The target is a bacterial N-acetylglutamate synthase, or possibly one domain of it: MQYDLEGKMFRLVSATSNGQVDENTIFKYHQNGIRVWAEYSGGAILVGHLVATQNHDGSLEMLYHHIAENNQIMYGKCHSIPSRNKDGKLRFEEHWEWLSGDCSQGQSTILEL

The starting binder is a nanobody of 117 residues: EVQLVESGGGLVQTGGSLRLSCTASGSISRFFIMGWYRQVPGTQYELVAGILSSGRTFYEDSVKGRFTISRDNAKNTLYLQMNSLKPEDTGMYYCAGEERNDDDSSWGQGTQVTVSS

Backbone model:
Amino acid sequence: MQYDLEGKMFRLVSATSNGQVDENTIFKYHQNGIRVWAEYSGGAILVGHLVATQNHDGSLEMLYHHIAENNQIMYGKCHSIPSRNKDGKLRFEEHWEWLSGDCSQGQSTILEL
Amino acid sequence: EVQLVESGGGLVQTGGSLRLSCTASGSISRFFIMGWYRQVPGTQYELVAGILSSGRTFYEDSVKGRFTISRDNAKNTLYLQMNSLKPEDTGMYYCAGEERNDDDSSWGQGTQVTVSS
Repeated sequence: MQYDLEGKMFRLVSATSNGQVDENTIFKYHQNGIRVWAEYSGGAILVGHLVATQNHDGSLEMLYHHIAENNQIMYGKCHSIPSRNKDGKLRFEEHWEWLSGDCSQGQSTILEL
Repeated sequence: EVQLVESGGGLVQTGGSLRLSCTASGSISRFFIMGWYRQVPGTQYELVAGILSSGRTFYEDSVKGRFTISRDNAKNTLYLQMNSLKPEDTGMYYCAGEERNDDDSSWGQGTQVTVSS
């Protein structure tokens, strides 16, 4: 699946209860070739960043970190699977695992604004 | 089904201002997010500004500081105040609303904004 993330913004649609991103968090993505990065903040997230590489099938292999409202630093890894909604907007199904805290796994969905 | 109708577009000189309105046929409180998008013919839609149900706003970088999105739930109307307009702001402006579910969206038919030098 081909796409270009440069300048695109995303919001959370859904997540498992062990996530910290909420519906008020906004992601701003950048892309140069297979190199992807983003900033995110809002809701429970004070400041967040991620880096990723894009696989041939369009999926992303990602590391993320952020400062949450309680000033805790949290970080993890994520595998993101792209799709498009009926309006042609990008959607990512995110399969993530905390590498801090309780090291639990979770899922979420984000949608292009 | 909610219908969205934009108005307030027109021709304006560089440096001028316009206020766009988007009136809904039903309650806009049903939308988790509302936004304004623009398109120059032959290009993809570009997000201009949005507002979440929480009241948090977000803007495309080129319009920050010049444009202000707002909504009036009592009048079921979304606004875009556009100041310090530039020729590159020219385009068809669309209002859109999304419910919390990820495939439920409503779009207006657009209002033309033309900024002359």

The site lies mostly on the target's strands, which offer hydrophobic Met9, Val13, Ile26 and Leu111 alongside basic Arg11, Lys28, Lys89 and Arg91. Target loops add Glu23, Asn24, Lys86 and Leu113. The nanobody meets this surface with all three CDR loops and part of its framework. Residues are numbered sequentially along each chain, not by an antibody scheme.

Every structure and effect described here is computed, and none rests on a binding measurement. Each mutant is made from, and compared with, the best design so far, called the template.

The mutant p.Arg30Ser+p.Asp103Glu comes out level with the starting design in the prediction. Position 30 in CDR1 has no lasting contact with either side chain. In CDR3, Asp103 only grazes target Lys86, while Glu103 reaches target Val13 and Leu111 and forms a salt bridge with Arg91. The binder's Asp102 loses its own contacts with Val13 and Arg91, so this looks like a trade between neighbours.

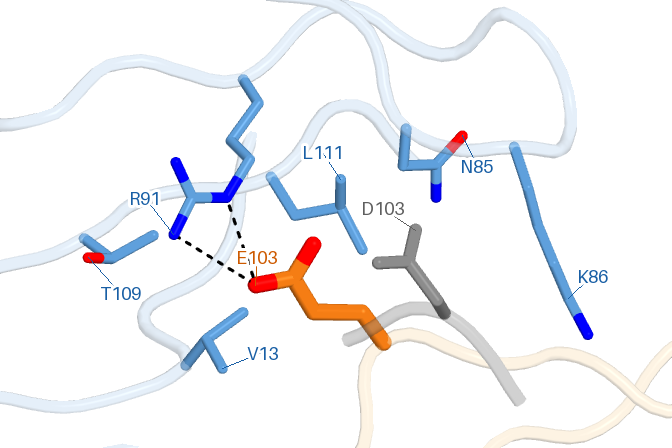
The p.Asp103Glu edit near target Val13, Arg91 and Leu111, with the old side chain gray, the new one orange and target residues blue. In every panel, a dashed line is a polar contact in that particular model; a bond that most other predictions lack is treated as absent in the text.

With p.Phe32His+p.Ser54Asn, predicted affinity is higher. In CDR1, Phe32 rests against target Arg11 and Glu23; His32 stays against Glu23 and hydrogen-bonds to its backbone, which a phenyl ring cannot do. In CDR2, Asn54 loses the hydrogen bond that serine makes to target Asn24, and CDR3 contacts shift too. The histidine's bond is a plausible source of the gain, but neither edit is tested alone. Both enter the template.

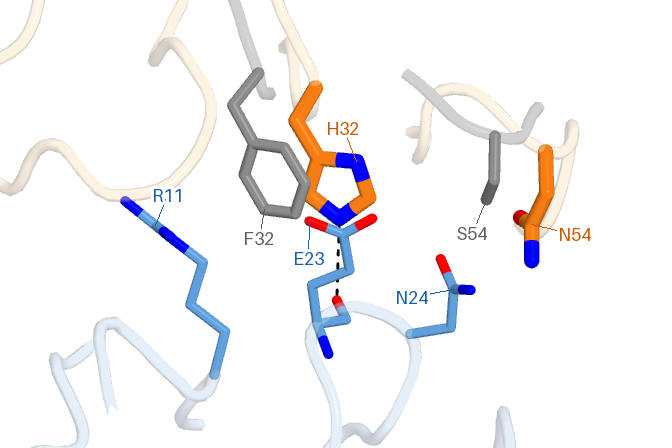
The p.Phe32His and p.Ser54Asn edits beside target Arg11, Glu23 and Asn24.

Predicted affinity hardly moves with p.Leu52Ile. Both CDR2 side chains lie against target Asn24 and Ile26, as suits two hydrophobic residues of equal size. The template keeps leucine.

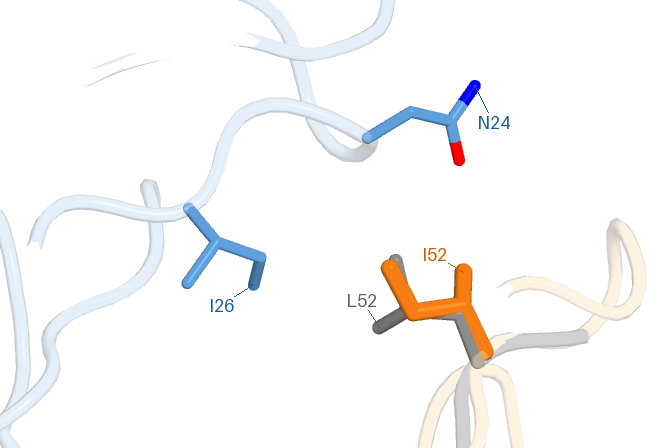
The p.Leu52Ile edit beside target Asn24 and Ile26.

The mutant p.Asp103Asn is about as likely to bind as the template, by the model. In this template, Asp103 has a salt bridge to target Arg91, a backbone hydrogen bond to Asn85 and contact with Leu111. Neutral Asn103 gives these up and just brushes target Lys86. New contacts from the binder's Arg100, Asp102 and Ser105 may compensate.

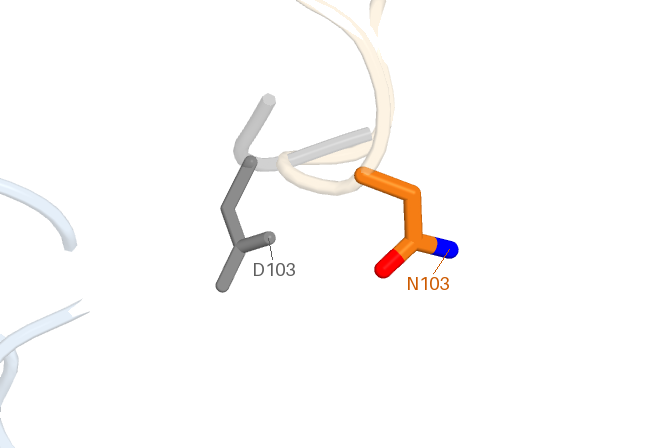
The p.Asp103Asn edit, with the old binder laid onto the new pose and no target residue near enough to draw.

One position along, p.Asp104Trp is expected to be a weaker binder. Asp104 sits against target Lys86, a natural partner for an acid, whereas tryptophan finds no stable contact. The binder's Tyr37 and Asp102 also lose hydrogen bonds to target Lys89 and Arg11, suggesting that the large ring unsettles its surroundings.

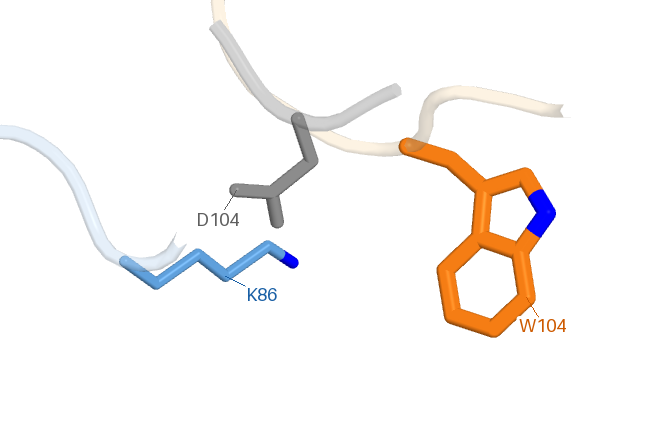
The p.Asp104Trp edit near target Lys86.

Predicted affinity is far lower for p.Phe58Arg. Phe58 in CDR2 covers a hydrophobic patch of target Met9, Ile26 and Leu113. Arginine keeps the first two but loses Leu113, and the binder's Arg56 lets go of target Ile26 and the Ser41 backbone. A charged group is probably a poor substitute for a ring on this greasy surface.

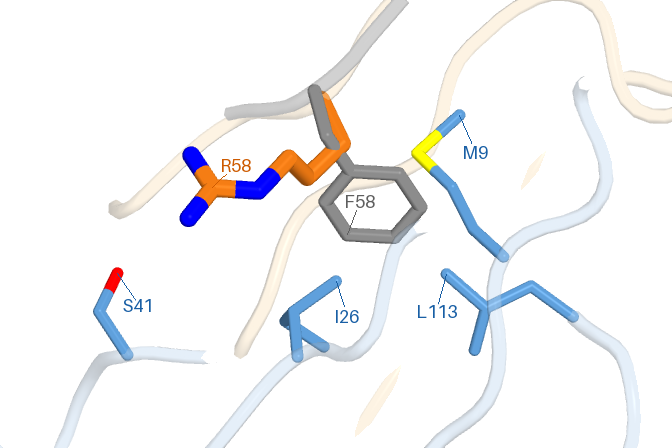
The p.Phe58Arg edit among target Met9, Ile26, Ser41 and Leu113.

The mutant p.Asn54Tyr comes out behind in the prediction. Asparagine scarcely reaches target Asn24, while tyrosine rests against it. More contact does not help here, and the contacts alone do not explain the loss.

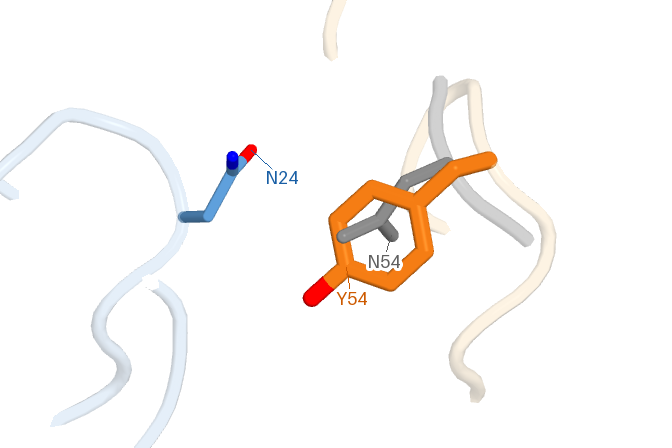
The p.Asn54Tyr edit beside target Asn24.

By the model, p.Leu52Lys is much less likely to bind. Leucine's fit against target Asn24 and Ile26 gives way to a complex that cannot be placed reliably, so no new contacts can be read. Putting a charge against hydrophobic Ile26 may be the cost.

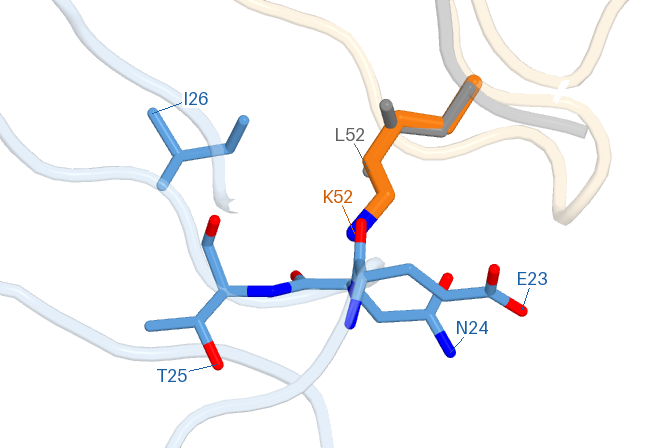
The p.Leu52Lys edit laid onto the template's pose, near target Glu23, Asn24, Thr25 and Ile26.

The pair p.Leu52Arg+p.Asp103Glu falls far behind in the prediction. Arg52 keeps leucine's contacts and adds hydrogen bonds to the backbone of target Glu23 and Asn24, but the binder's Arg56 loses its hold on target Asn24, Ile26 and Ser41. Glu103 preserves the aspartate's contacts and adds target Val13. Suspicion falls on Arg52 crowding Arg56, though this pair cannot settle it.

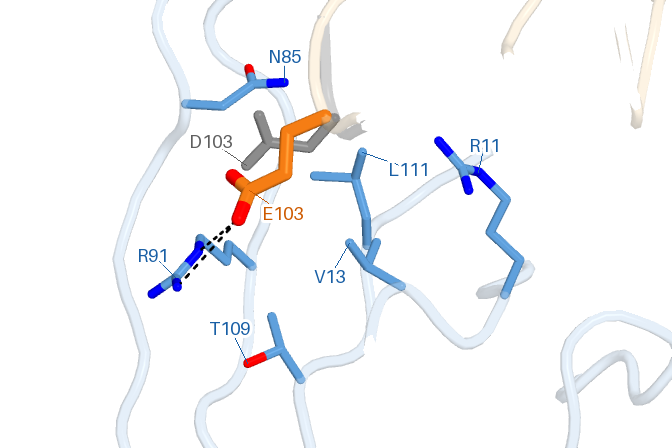
The p.Asp103Glu edit among target Arg11, Val13, Asn85, Arg91 and Leu111.

For p.Asp102Gly+p.Asp103Phe, predicted affinity is essentially unchanged. Gly102 loses the backbone hydrogen bond to target Arg11, and Phe103 makes no lasting contact in place of the Arg91 salt bridge. The binder's Glu99 picks up a backbone bond to Arg11. Apparently this part of CDR3 can manage without both acids.

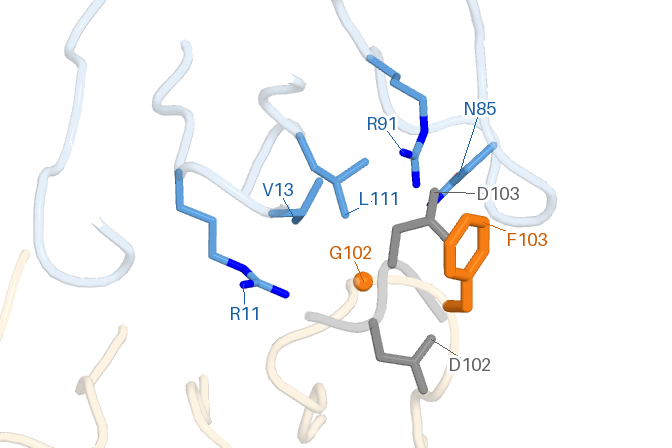
The p.Asp102Gly and p.Asp103Phe edits near target Arg11, Val13, Asn85, Arg91 and Leu111.

The single edit p.Glu98Thr ties with the template in the prediction. Glu98 in CDR3 forms salt bridges with target Arg11 and Lys89, while threonine only skims Arg11. The binder's Tyr37 also loses its hydrogen bond to Lys89. Those bridges may be worth little, since charged groups must shed water to pair up.

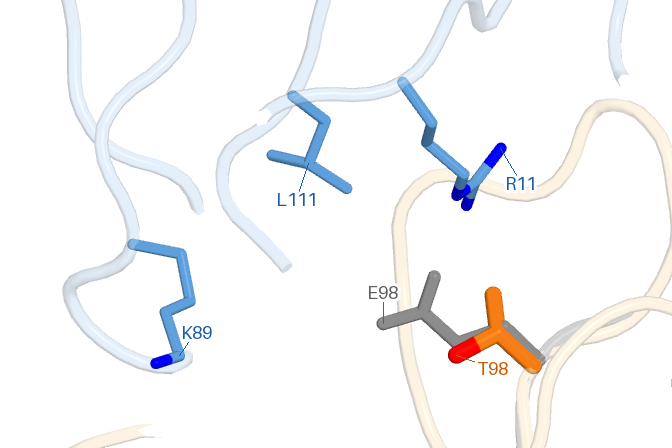
The p.Glu98Thr edit near target Arg11, Lys89 and Leu111.

The mutant p.Leu52Trp+p.Asp103Thr is expected to be a much weaker binder. Trp52 keeps target Ile26, hydrogen-bonds to the Glu23 backbone and reaches Leu113. However, the binder's Phe58 loses Leu113, and its Arg56 loses target Ser41. Thr103 trades the aspartate's contacts for a backbone bond to target Lys86. The bulky ring may displace its CDR2 neighbours, but the two edits are not separated.

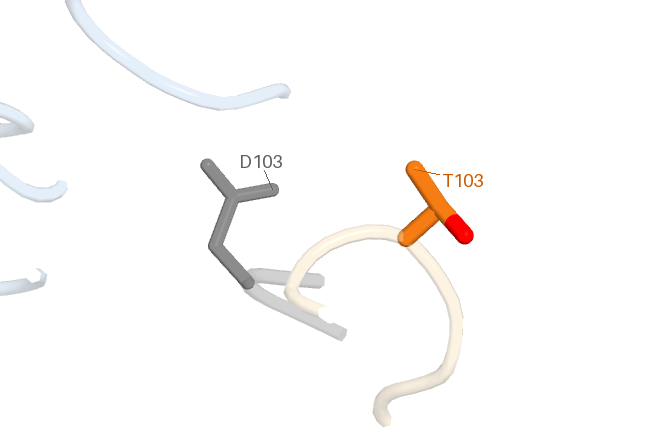
The p.Asp103Thr edit, with the old binder laid onto the new pose and no target residue within drawing range.

With p.Arg56Met, the model finds binding about equally likely. Arg56 hydrogen-bonds to target Asn24 and Ser41 and lies against Ile26. Methionine drops the bonds but keeps Ile26 and adds target Gly42. Nonpolar contact seems able to stand in for the polar network, so the earlier losses in CDR2 probably involve more than Arg56's hydrogen bonds.

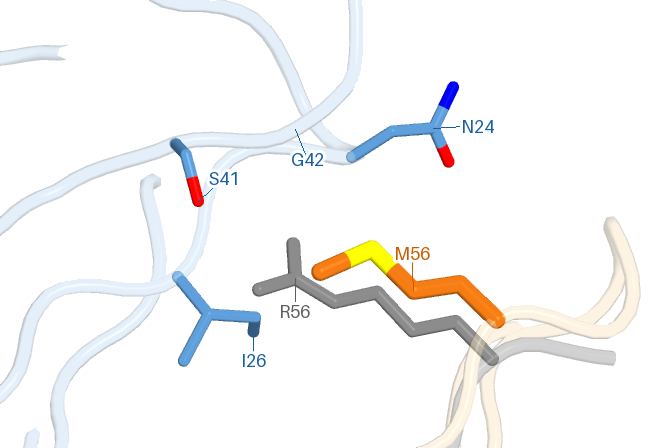
The p.Arg56Met edit beside target Asn24, Ile26, Ser41 and Gly42.

On its own, p.Leu52Arg has far lower predicted affinity. As with lysine, leucine's contacts with target Asn24 and Ile26 give way to an uncertain placement. Arginine here is therefore enough to account for the earlier drop with Glu103.

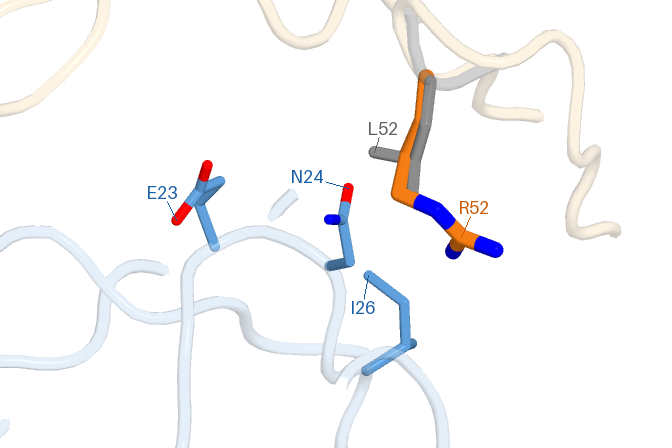
The p.Leu52Arg edit near target Glu23, Asn24 and Ile26.

The mutant p.Arg100His+p.Asp103Ile is neither ahead nor behind in the prediction. In CDR3, His100 replaces arginine's salt bridge to target Glu23 with a hydrogen bond. Ile103 loses target Arg91 and Leu111, but keeps the backbone bond to Asn85 and meets hydrophobic Val13. Each gives up a charge pair for another reasonable contact.

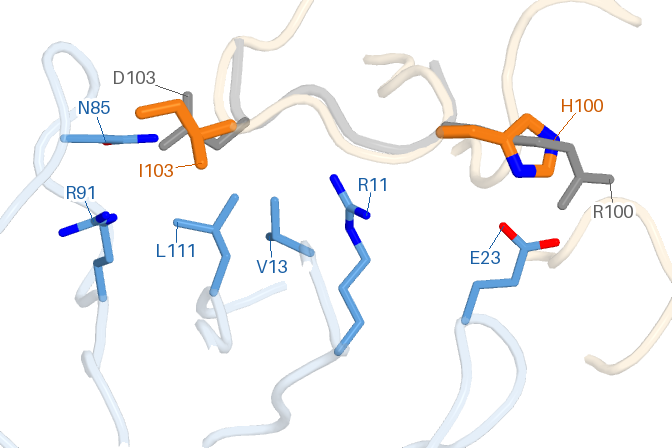
The p.Arg100His and p.Asp103Ile edits near target Arg11, Val13, Glu23, Asn85, Arg91 and Leu111.

The model makes p.Glu98Val+p.Asp103Trp far less likely to bind. The two acids that pair with target Arg11, Lys89 and Arg91 are both removed, and no dependable pose emerges. Losing both charges or adding tryptophan's bulk could be responsible, and neither edit can be singled out.

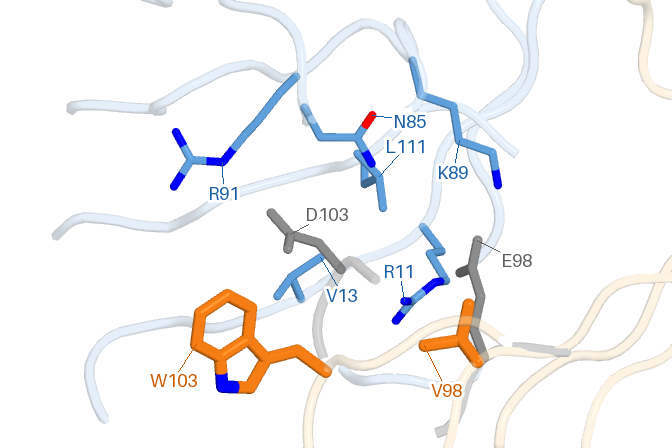
The p.Glu98Val and p.Asp103Trp edits laid onto the template's pose, near target Arg11, Val13, Asn85, Lys89, Arg91 and Leu111.

The mutant p.Glu98Ile is expected to be a stronger binder. Isoleucine gives up both salt bridges but stays against target Arg11. The binder's His32 gains a hydrogen bond to target Asn24, while framework Tyr37 and Leu47 lose target Lys89 and Leu113, respectively. Isoleucine may cover the nonpolar stem of Arg11 better than the smaller threonine, without glutamate's cost of shedding water. The edit joins the template.

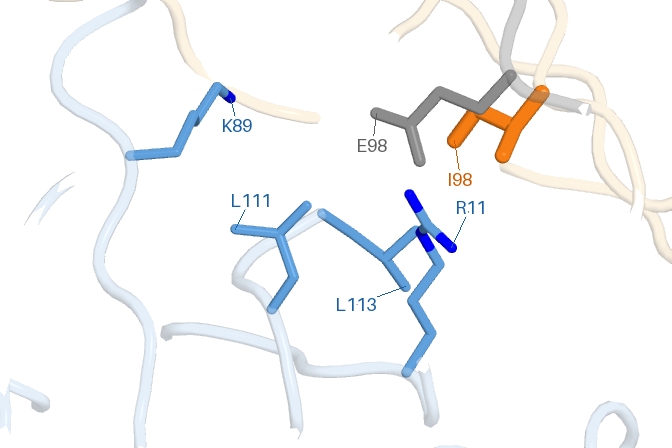
The p.Glu98Ile edit near target Arg11, Lys89, Leu111 and Leu113.

The best design overall is p.Phe32His+p.Ser54Asn+p.Glu98Ile, which comes out far ahead of the start in the prediction and has a confidently modelled interface: EVQLVESGGGLVQTGGSLRLSCTASGSISRFHIMGWYRQVPGTQYELVAGILSNGRTFYEDSVKGRFTISRDNAKNTLYLQMNSLKPEDTGMYYCAGIERNDDDSSWGQGTQVTVSS

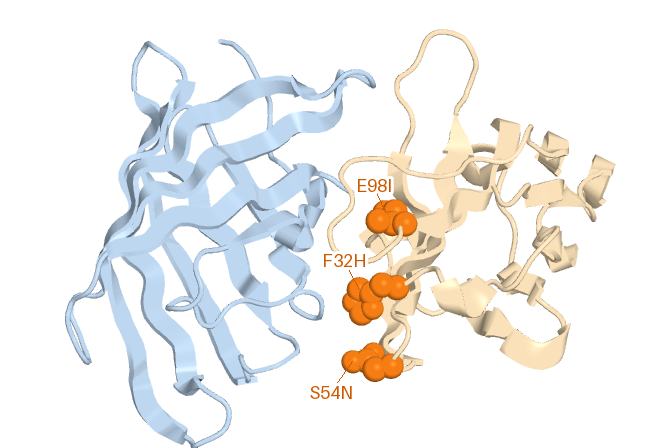
The whole final complex, with the target pale blue, the binder pale orange and the side chains that differ from the start as orange spheres.

The predictions favor a hydrophobic centre for a binder to this target. That means Phe58 over target Met9, Ile26 and Leu113, a leucine or isoleucine at binder position 52 beside target Asn24, and isoleucine at 98 against target Arg11. The binder's Ile33 also meets Arg11 and Leu113, though it is never varied. Around this centre, they favor His32 bonding to the target's Glu23 and Asn24, a choice tested only together with Asn54, and keeping Asp104 by target Lys86.

Binder position 56 accepts arginine or methionine, and 100, 102 and 103 tolerate some substitutions, so the salt bridges probed here seem individually dispensable. The predictions argue against a positive charge at 52, arginine at 58, tyrosine at 54 and tryptophan at 104. Tryptophan at 52 or 103 is also suspect, though each is seen only alongside another edit.